A loop tyrosine, flanked by two threonines, is the landmark of this site on a YbaK/aminoacyl-tRNA synthetase-associated domain-containing protein from unclassified Candidatus Omnitrophota. The binder is a 65-residue minibinder, and every replacement is made in it. Nothing here is measured: the structures are predictions, and each verdict on binding is inferred from them.

Target sequence: MKTVNTLYDFLMEKHVPFQTIPHQKTYTALSTANEEHVPPRQVAKAVIVKADGTDVMVVIPANRMLNLFKLSDALGTTSIKVEEEREFKELFPGCELGAMPPIGSLYDMPSIVDVRLTENKEIFFNGGTHKESVKIATADFLRISEAEIADLVAE

Starting binder: MEFIRQFVRQEPVTLEDLLEDPEGFIRDLKEMARDNLRNPDARRILAMSDEELYEYLTRNKELFQ

In silico complex, binder last:
Amino acid sequence: MKTVNTLYDFLMEKHVPFQTIPHQKTYTALSTANEEHVPPRQVAKAVIVKADGTDVMVVIPANRMLNLFKLSDALGTTSIKVEEEREFKELFPGCELGAMPPIGSLYDMPSIVDVRLTENKEIFFNGGTHKESVKIATADFLRISEAEIADLVAE
Amino acid sequence: MEFIRQFVRQEPVTLEDLLEDPEGFIRDLKEMARDNLRNPDARRILAMSDEELYEYLTRNKELFQ
């Protein structure tokens, strides 16, 4: 099988309308928000953690940072660590690191979403490269992600 | 500074990213700090000039490991 745009196929299969937004290369989710002229609270980023031996995708707003104590409490786990690039890079074939779509179900990975993202009508995220974003309705994102929702970010 | 280590790991970003676009990297780090002012490291970052912050980052390369 040739490399395909797995994200787009997944969204089409799930009947999720989406818009693609090409942009200049960005290095952070904040830069992506700025390039798109979108409030950072509407841009989602994925942080990959190892929680009691399991890879978990943690999805938070671009302008926030993960609080590991809140995450540990929400997951009911005792050992949590933010994974390094070398630890997670094999989990996202075809993606540039740091540009992973924040949809754990796309990768058969359990996921948890910060409650603040649910307050938006639409969310934006990198579509697998640092040069492309995707916009979808938040309701569709939550439906297809099947993620737990919790308060996850540093105050 | 732990705030910077978490920023580097959670995005993630690399030393190469800093060296390729130092102004952009520093802008993004300071913007993150402005949105997280309860963290004392964030306030310390914002008190530094861009040049001071660049020197700090390049002298403390272990932050990127």
């Amino acid at each position: 099988m040739k490399t395909v745009n797995t994200l787009y196929d997944f969204l089409m299969e799930k009947h999720v309308p989406f818009q693609t937004i090409p942009h200049q290369k960005t290095y952070t989710a904040l830069s992506t928000a700025n390039e798109e002229h979108v409030p950072p609270r509407q841009v989602a980023k994925a942080v990959i953690v190892k929680a009691d031996g399991t890879d978990v995708m943690v999805v938070i707003p671009a302008n926030r940072m993960l609080n590991l104590f809140k995450l540990s409490d929400a997951l009911g786990t005792t050992s949590i660590k933010v994974e390094e690039e070398r630890e997670f890079k094999e989990l996202f074939p075809g993606c540039e690191l740091g540009a992973m779509p924040p949809i754990g179900s796309l990768y058969d990975m359990p996921s948890i979403v910060d409650v603040r993202l649910t307050e938006n009508k639409e969310i934006f995220f990198n579509g697998g490269t640092h040069k492309e974003s995707v916009k979808i309705a938040t309701a569709d994102f939550l439906r297809i992600s099947e993620a737990e929702i919790a308060d996850l970010v540093a105050e | 500074m732990e705030f910077i280590r978490q920023f580097v790991r959670q995005e993630p970003v690399t030393l190469e990213d800093l060296l390729e676009d130092p102004e952009g990297f520093i802008r993004d780090l300071k913007e993150m700090a402005r949105d997280n002012l309860r963290n004392p490291d964030a306030r310390r970052i914002l008190a530094m000039s861009d040049e001071e912050l660049y020197e700090y980052l390049t002298r403390n390369k272990e932050l990127f490991q």

## Trial 1: positions 3 and 6

With phenylalanine 3 to glutamine and glutamine 6 to lysine, predicted binding is far weaker than for the starting design. Both original residues lie in the first helix, against the target's Met65. Losing an aromatic partner for methionine could hurt, but the variant has no reliable pose to confirm this.

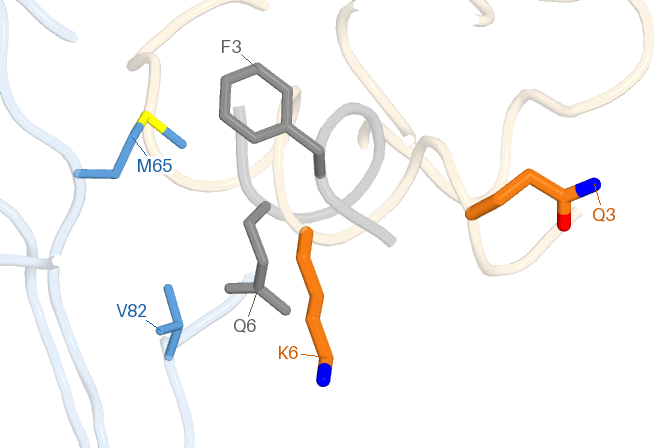
Phenylalanine 3 to glutamine and glutamine 6 to lysine by target Met65 and Val82, with old side chains gray, new ones orange and target residues blue. Each close-up shows one of several predicted models, with close polar atoms joined by dashes; the text goes by what most predictions agree on, which may be fewer bonds.

## Trial 2: positions 36 and 38

Asparagine 36 to phenylalanine plus arginine 38 to glutamate comes out behind in the prediction. In this binder loop, a hydrogen bond to the backbone of target Asn63 gives way to packing against target Arg64 and Met65. Glu38 drops the arginine's contact with target Glu155, perhaps through charge repulsion, though either replacement could be responsible.

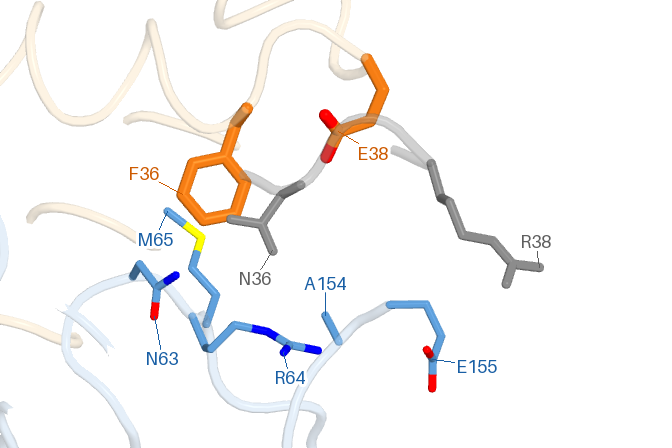
Asparagine 36 to phenylalanine and arginine 38 to glutamate near target Asn63, Arg64, Met65 and Glu155.

## Trial 3: positions 11 and 36

Computed binding goes down when glutamate 11 to aspartate accompanies asparagine 36 to phenylalanine. Asp11, in the first helix, keeps the glutamate's contacts with target Thr28, Ala29 and Lys45. Phe36 again trades a hydrogen bond for packing, while binder Gln6, Asp35 and Arg38 lose contacts. No single cause stands out.

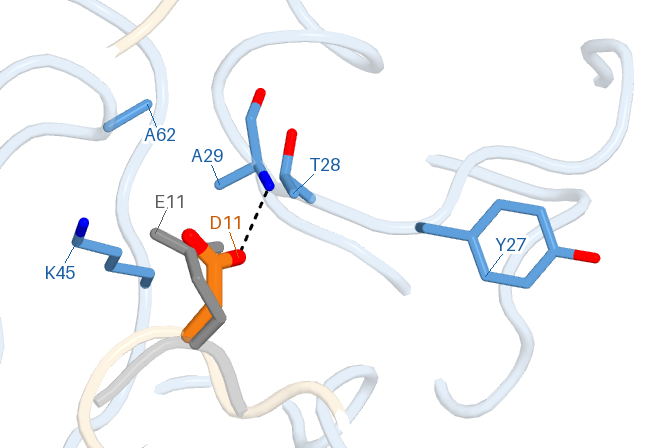
Glutamate 11 to aspartate beside target Thr28, Ala29 and Lys45.

## Trial 4: positions 31 and 32

Glutamate 31 to isoleucine with methionine 32 to phenylalanine, both in the third helix, makes the design less likely to bind, by the model. Ile31 still touches target Leu30 but cannot keep the hydrogen bond to target Asn34, and Phe32 loses target Arg64. The added hydrophobicity apparently does not repay those losses.

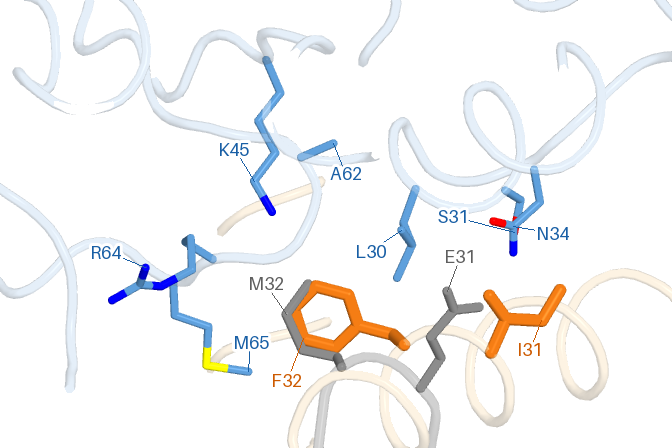
Glutamate 31 to isoleucine and methionine 32 to phenylalanine near target Leu30, Asn34, Arg64 and Met65.

## Trial 5: positions 11 and 12

Glutamate 11 to aspartate and proline 12 to leucine leave predicted binding about level. Asp11 holds the salt bridge to target Lys45 but lets go of Thr28 and Ala29. In the adjoining loop, Leu12 keeps target Phe88 and adds Gly98, so loss and gain may cancel.

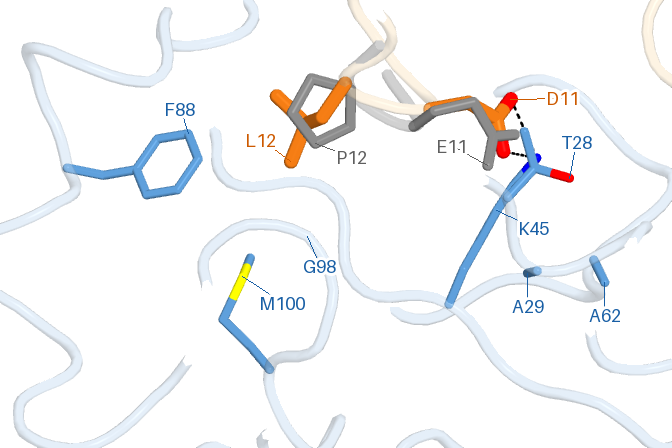
Glutamate 11 to aspartate and proline 12 to leucine near target Lys45, Phe88 and Gly98.

## Trial 6: positions 24 and 36

Computed binding goes up with glycine 24 to isoleucine and asparagine 36 to phenylalanine. The glycine, in the third helix, has no lasting contact, whereas the branched, nonpolar Ile24 rests against target Lys25, Thr26 and Tyr27. Phe36 covers target Arg64 and Met65 as before. Since it also appears in two losing pairs, Ile24 is the likelier source of the gain, though it is never tested alone. Both pass into the new running best.

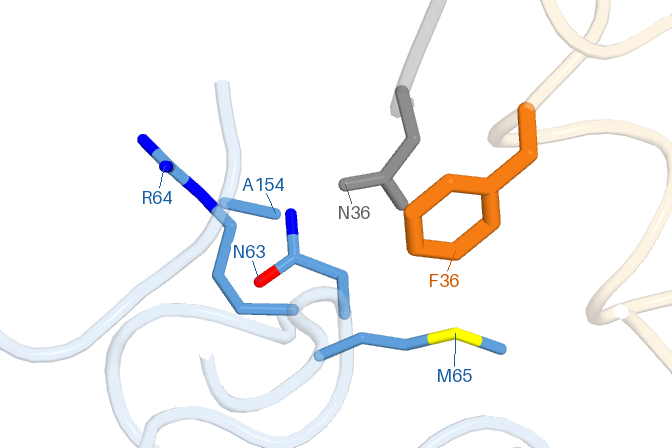
Asparagine 36 to phenylalanine next to target Asn63, Arg64 and Met65.

## Trial 7: positions 17 and 36

Aspartate 17 to serine with phenylalanine 36 to leucine falls far behind the running best in the prediction. Ser17, in the second helix, still touches target Tyr27, but its backbone no longer hydrogen-bonds to it. Leu36 reaches target Met65 and misses Arg64. Binder Glu20 and Ile24 also lose target Lys25, suggesting a looser fit on the tyrosine loop.

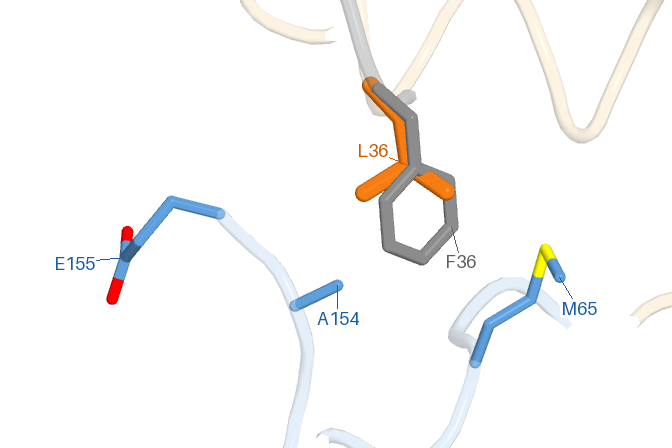
Phenylalanine 36 to leucine near target Met65, with the old binder superimposed on the new pose.

## Trial 8: positions 11 and 35

For glutamate 11 to asparagine with aspartate 35 to glutamate, predicted binding is stronger. Asn11 stays against target Thr28, loses the Ala29 backbone bond, and meets Lys45 with a hydrogen bond in place of a salt bridge. In the third helix, the longer Glu35 keeps target Leu30 and now hydrogen-bonds to Asn63. That reach may help, but the credit belongs to the pair, and both join the running best.

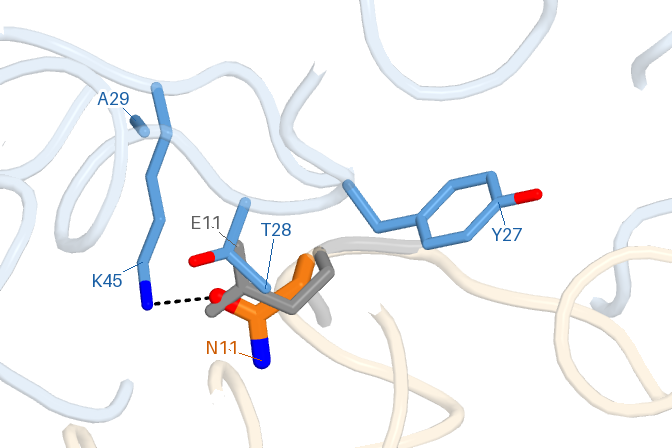
Glutamate 11 to asparagine by target Thr28, Ala29 and Lys45.

## Trial 9: positions 12 and 17

Computed binding hardly moves with proline 12 to glycine and aspartate 17 to methionine, so neither is kept. Pro12 sits against target Phe88, Gly98 and Met100, a patch that glycine only grazes. Met17 preserves the backbone hydrogen bond to target Tyr27 and adds Leu97, possibly compensating.

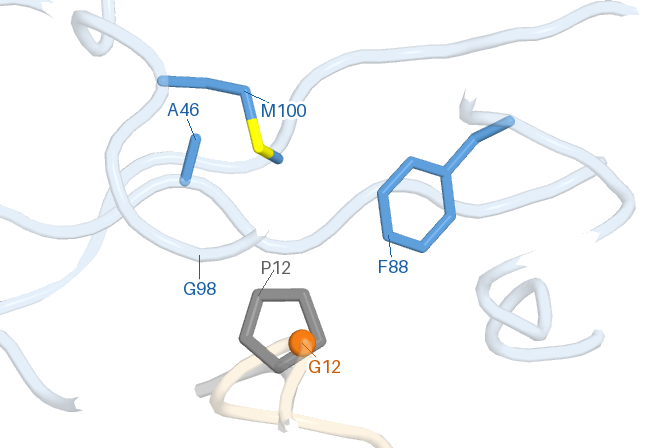
Proline 12 to glycine opposite target Phe88, Gly98 and Met100.

## Trial 10: positions 17 and 59

Aspartate 17 to methionine with arginine 59 to glutamate is about as likely to bind as the running best, by the model. Position 59, in the fifth helix, has no stable contact either way. Met17 again holds target Tyr27 and reaches Leu97, while binder Asp21 loses its polar links to target Lys25 and Tyr27. The charge at 17 seems dispensable, but the running best stays.

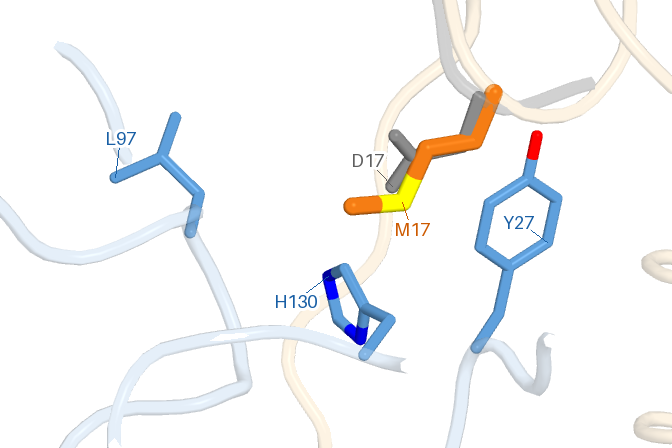
Aspartate 17 to methionine near target Tyr27, Leu97 and His130.

## Trial 11: positions 9 and 10

Arginine 9 to histidine and glutamine 10 to valine send computed binding sharply down. His9 touches target Val82 but forfeits the salt bridge to Glu84. Gln10 lies against target Met65 and Leu66 and hydrogen-bonds to the Leu66 backbone, whereas the short, nonpolar valine scarcely reaches them. The first helix probably needs at least one of these long polar side chains.

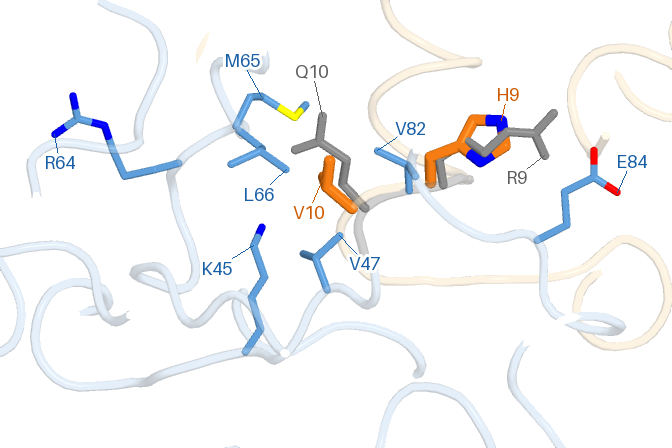
Arginine 9 to histidine and glutamine 10 to valine near target Met65, Leu66, Val82 and Glu84.

## Trial 12: positions 28 and 36

Predicted binding is much weaker with aspartate 28 to histidine and phenylalanine 36 to leucine. From the third helix, Asp28 hydrogen-bonds to target Ser31 and the backbone of Tyr27 and Thr28, as suits a compact carboxylate near the start of a target helix. His28 merely leans on Ser31, and Leu36 again misses target Arg64. Both losses could contribute.

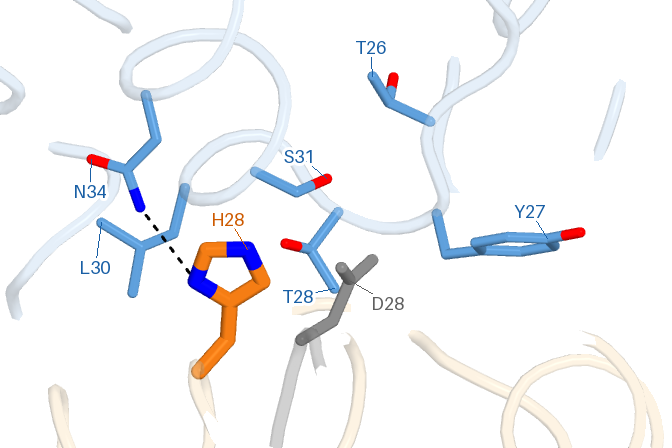
Aspartate 28 to histidine beside target Tyr27, Thr28 and Ser31.

## Trial 13: positions 24 and 28

The model finds isoleucine 24 to threonine with aspartate 28 to arginine far less likely to bind. No trustworthy pose emerges, so the new contacts are unknown. Both original residues grip the target's tyrosine loop, which plausibly suffers from less nonpolar surface at 24 and a long positive side chain at 28.

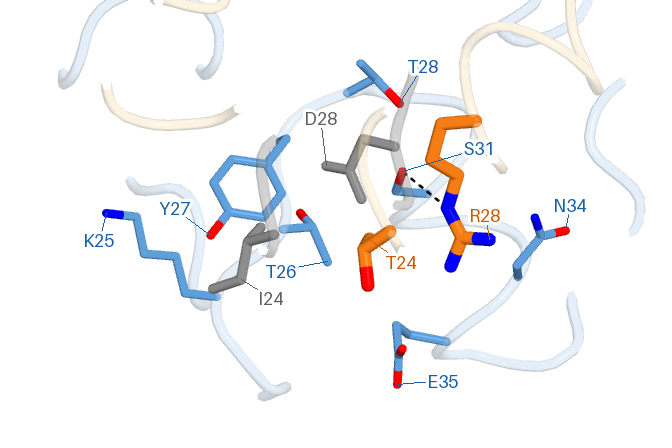
Isoleucine 24 to threonine and aspartate 28 to arginine near target Lys25, Tyr27, Thr28 and Ser31.

## Trial 14: positions 10 and 21

Glutamine 10 to tyrosine and aspartate 21 to tryptophan come out far behind in the prediction. Tyr10 adds target Val47 and Val82 and a backbone bond to Lys45, but gives up the bond to Leu66. Trp21, in a loop, lies against target Lys25 and Tyr27 without the aspartate's salt bridge or hydrogen bond. Binder Arg9 and Glu20 lose salt bridges too, so bulk seems a poor substitute for polar pairing.

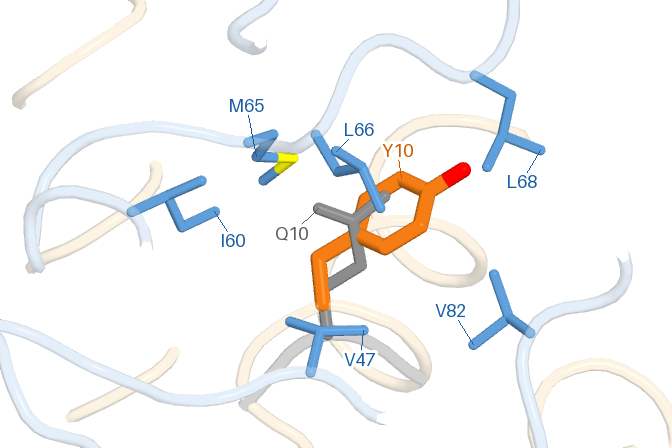
Glutamine 10 to tyrosine among target Val47, Met65, Leu66 and Val82.

## Trial 15: positions 12 and 20

With proline 12 to tryptophan and glutamate 20 to tyrosine, computed binding drops steeply. Trp12 spreads across the target's Phe88 patch to Ile48 and Leu97 and hydrogen-bonds to the Ala46 backbone. Tyr20, in the second helix, loses the salt bridge to target Lys25 and only brushes Tyr27. Binder Asp17 and Ile24 also lose contacts with that loop, perhaps because the large rings shift the binder.

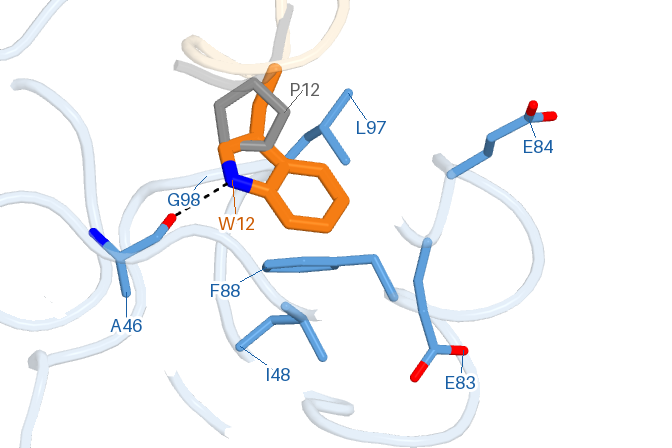
Proline 12 to tryptophan among target Ala46, Ile48, Phe88 and Leu97.

## Trial 16: positions 3 and 28

Phenylalanine 3 to tyrosine with aspartate 28 to histidine makes predicted binding far weaker. Tyr3 keeps target Met65. His28 this time hydrogen-bonds to target Ser31 and the Tyr27 backbone, but not to Thr28, and binder Ile24 slips off target Lys25 and Thr26. Crowding at 28 would fit all the variants there, although none isolates it.

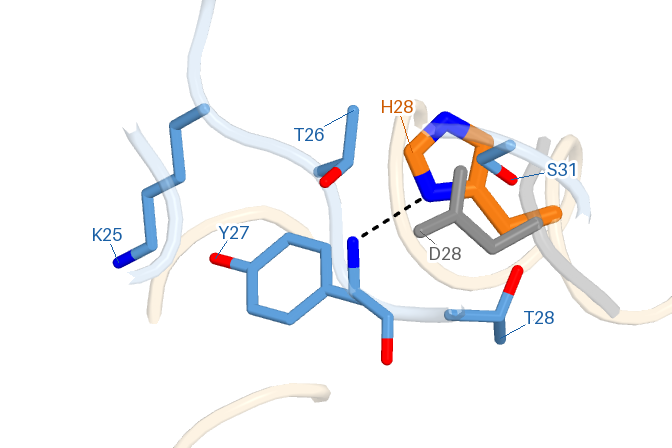
Aspartate 28 to histidine by target Thr26, Tyr27, Thr28 and Ser31.

## What the target wants

The overall best comes from trial 8 and carries glutamate 11 to asparagine, glycine 24 to isoleucine, aspartate 35 to glutamate and asparagine 36 to phenylalanine. Its interface is confidently modelled, and its predicted binding is far stronger than the starting design's.

Final binder: MEFIRQFVRQNPVTLEDLLEDPEIFIRDLKEMAREFLRNPDARRILAMSDEELYEYLTRNKELFQ

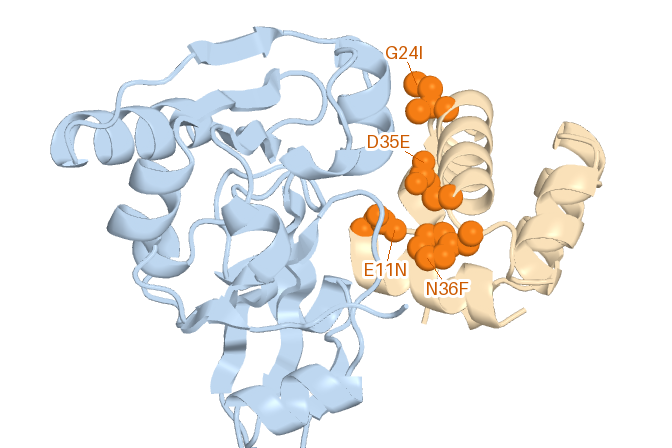
The final complex, with the target pale blue, the binder pale orange and side chains that differ from the start as orange spheres.

The predictions favor a close fit around the target's Lys25 to Ser31 stretch, with a branched nonpolar residue at binder position 24, a compact aspartate at 28, acids at 20 and 21, and a backbone hydrogen bond from 17 to target Tyr27. Around target Asn63 to Leu66, they favor phenylalanine at binder positions 3 and 36, glutamine at 10 and glutamate at 35. Binder Arg9 suits target Glu84, and neutral Asn11 suffices for target Lys45.

Because the replacements all come in pairs, these preferences remain inferences. Position 12 appears to tolerate leucine or glycine, and 17 methionine. The predictions argue against larger residues at 28, leucine at 36, and trading the polar side chains at 10, 20, 21 and 31 for aromatic or hydrophobic ones.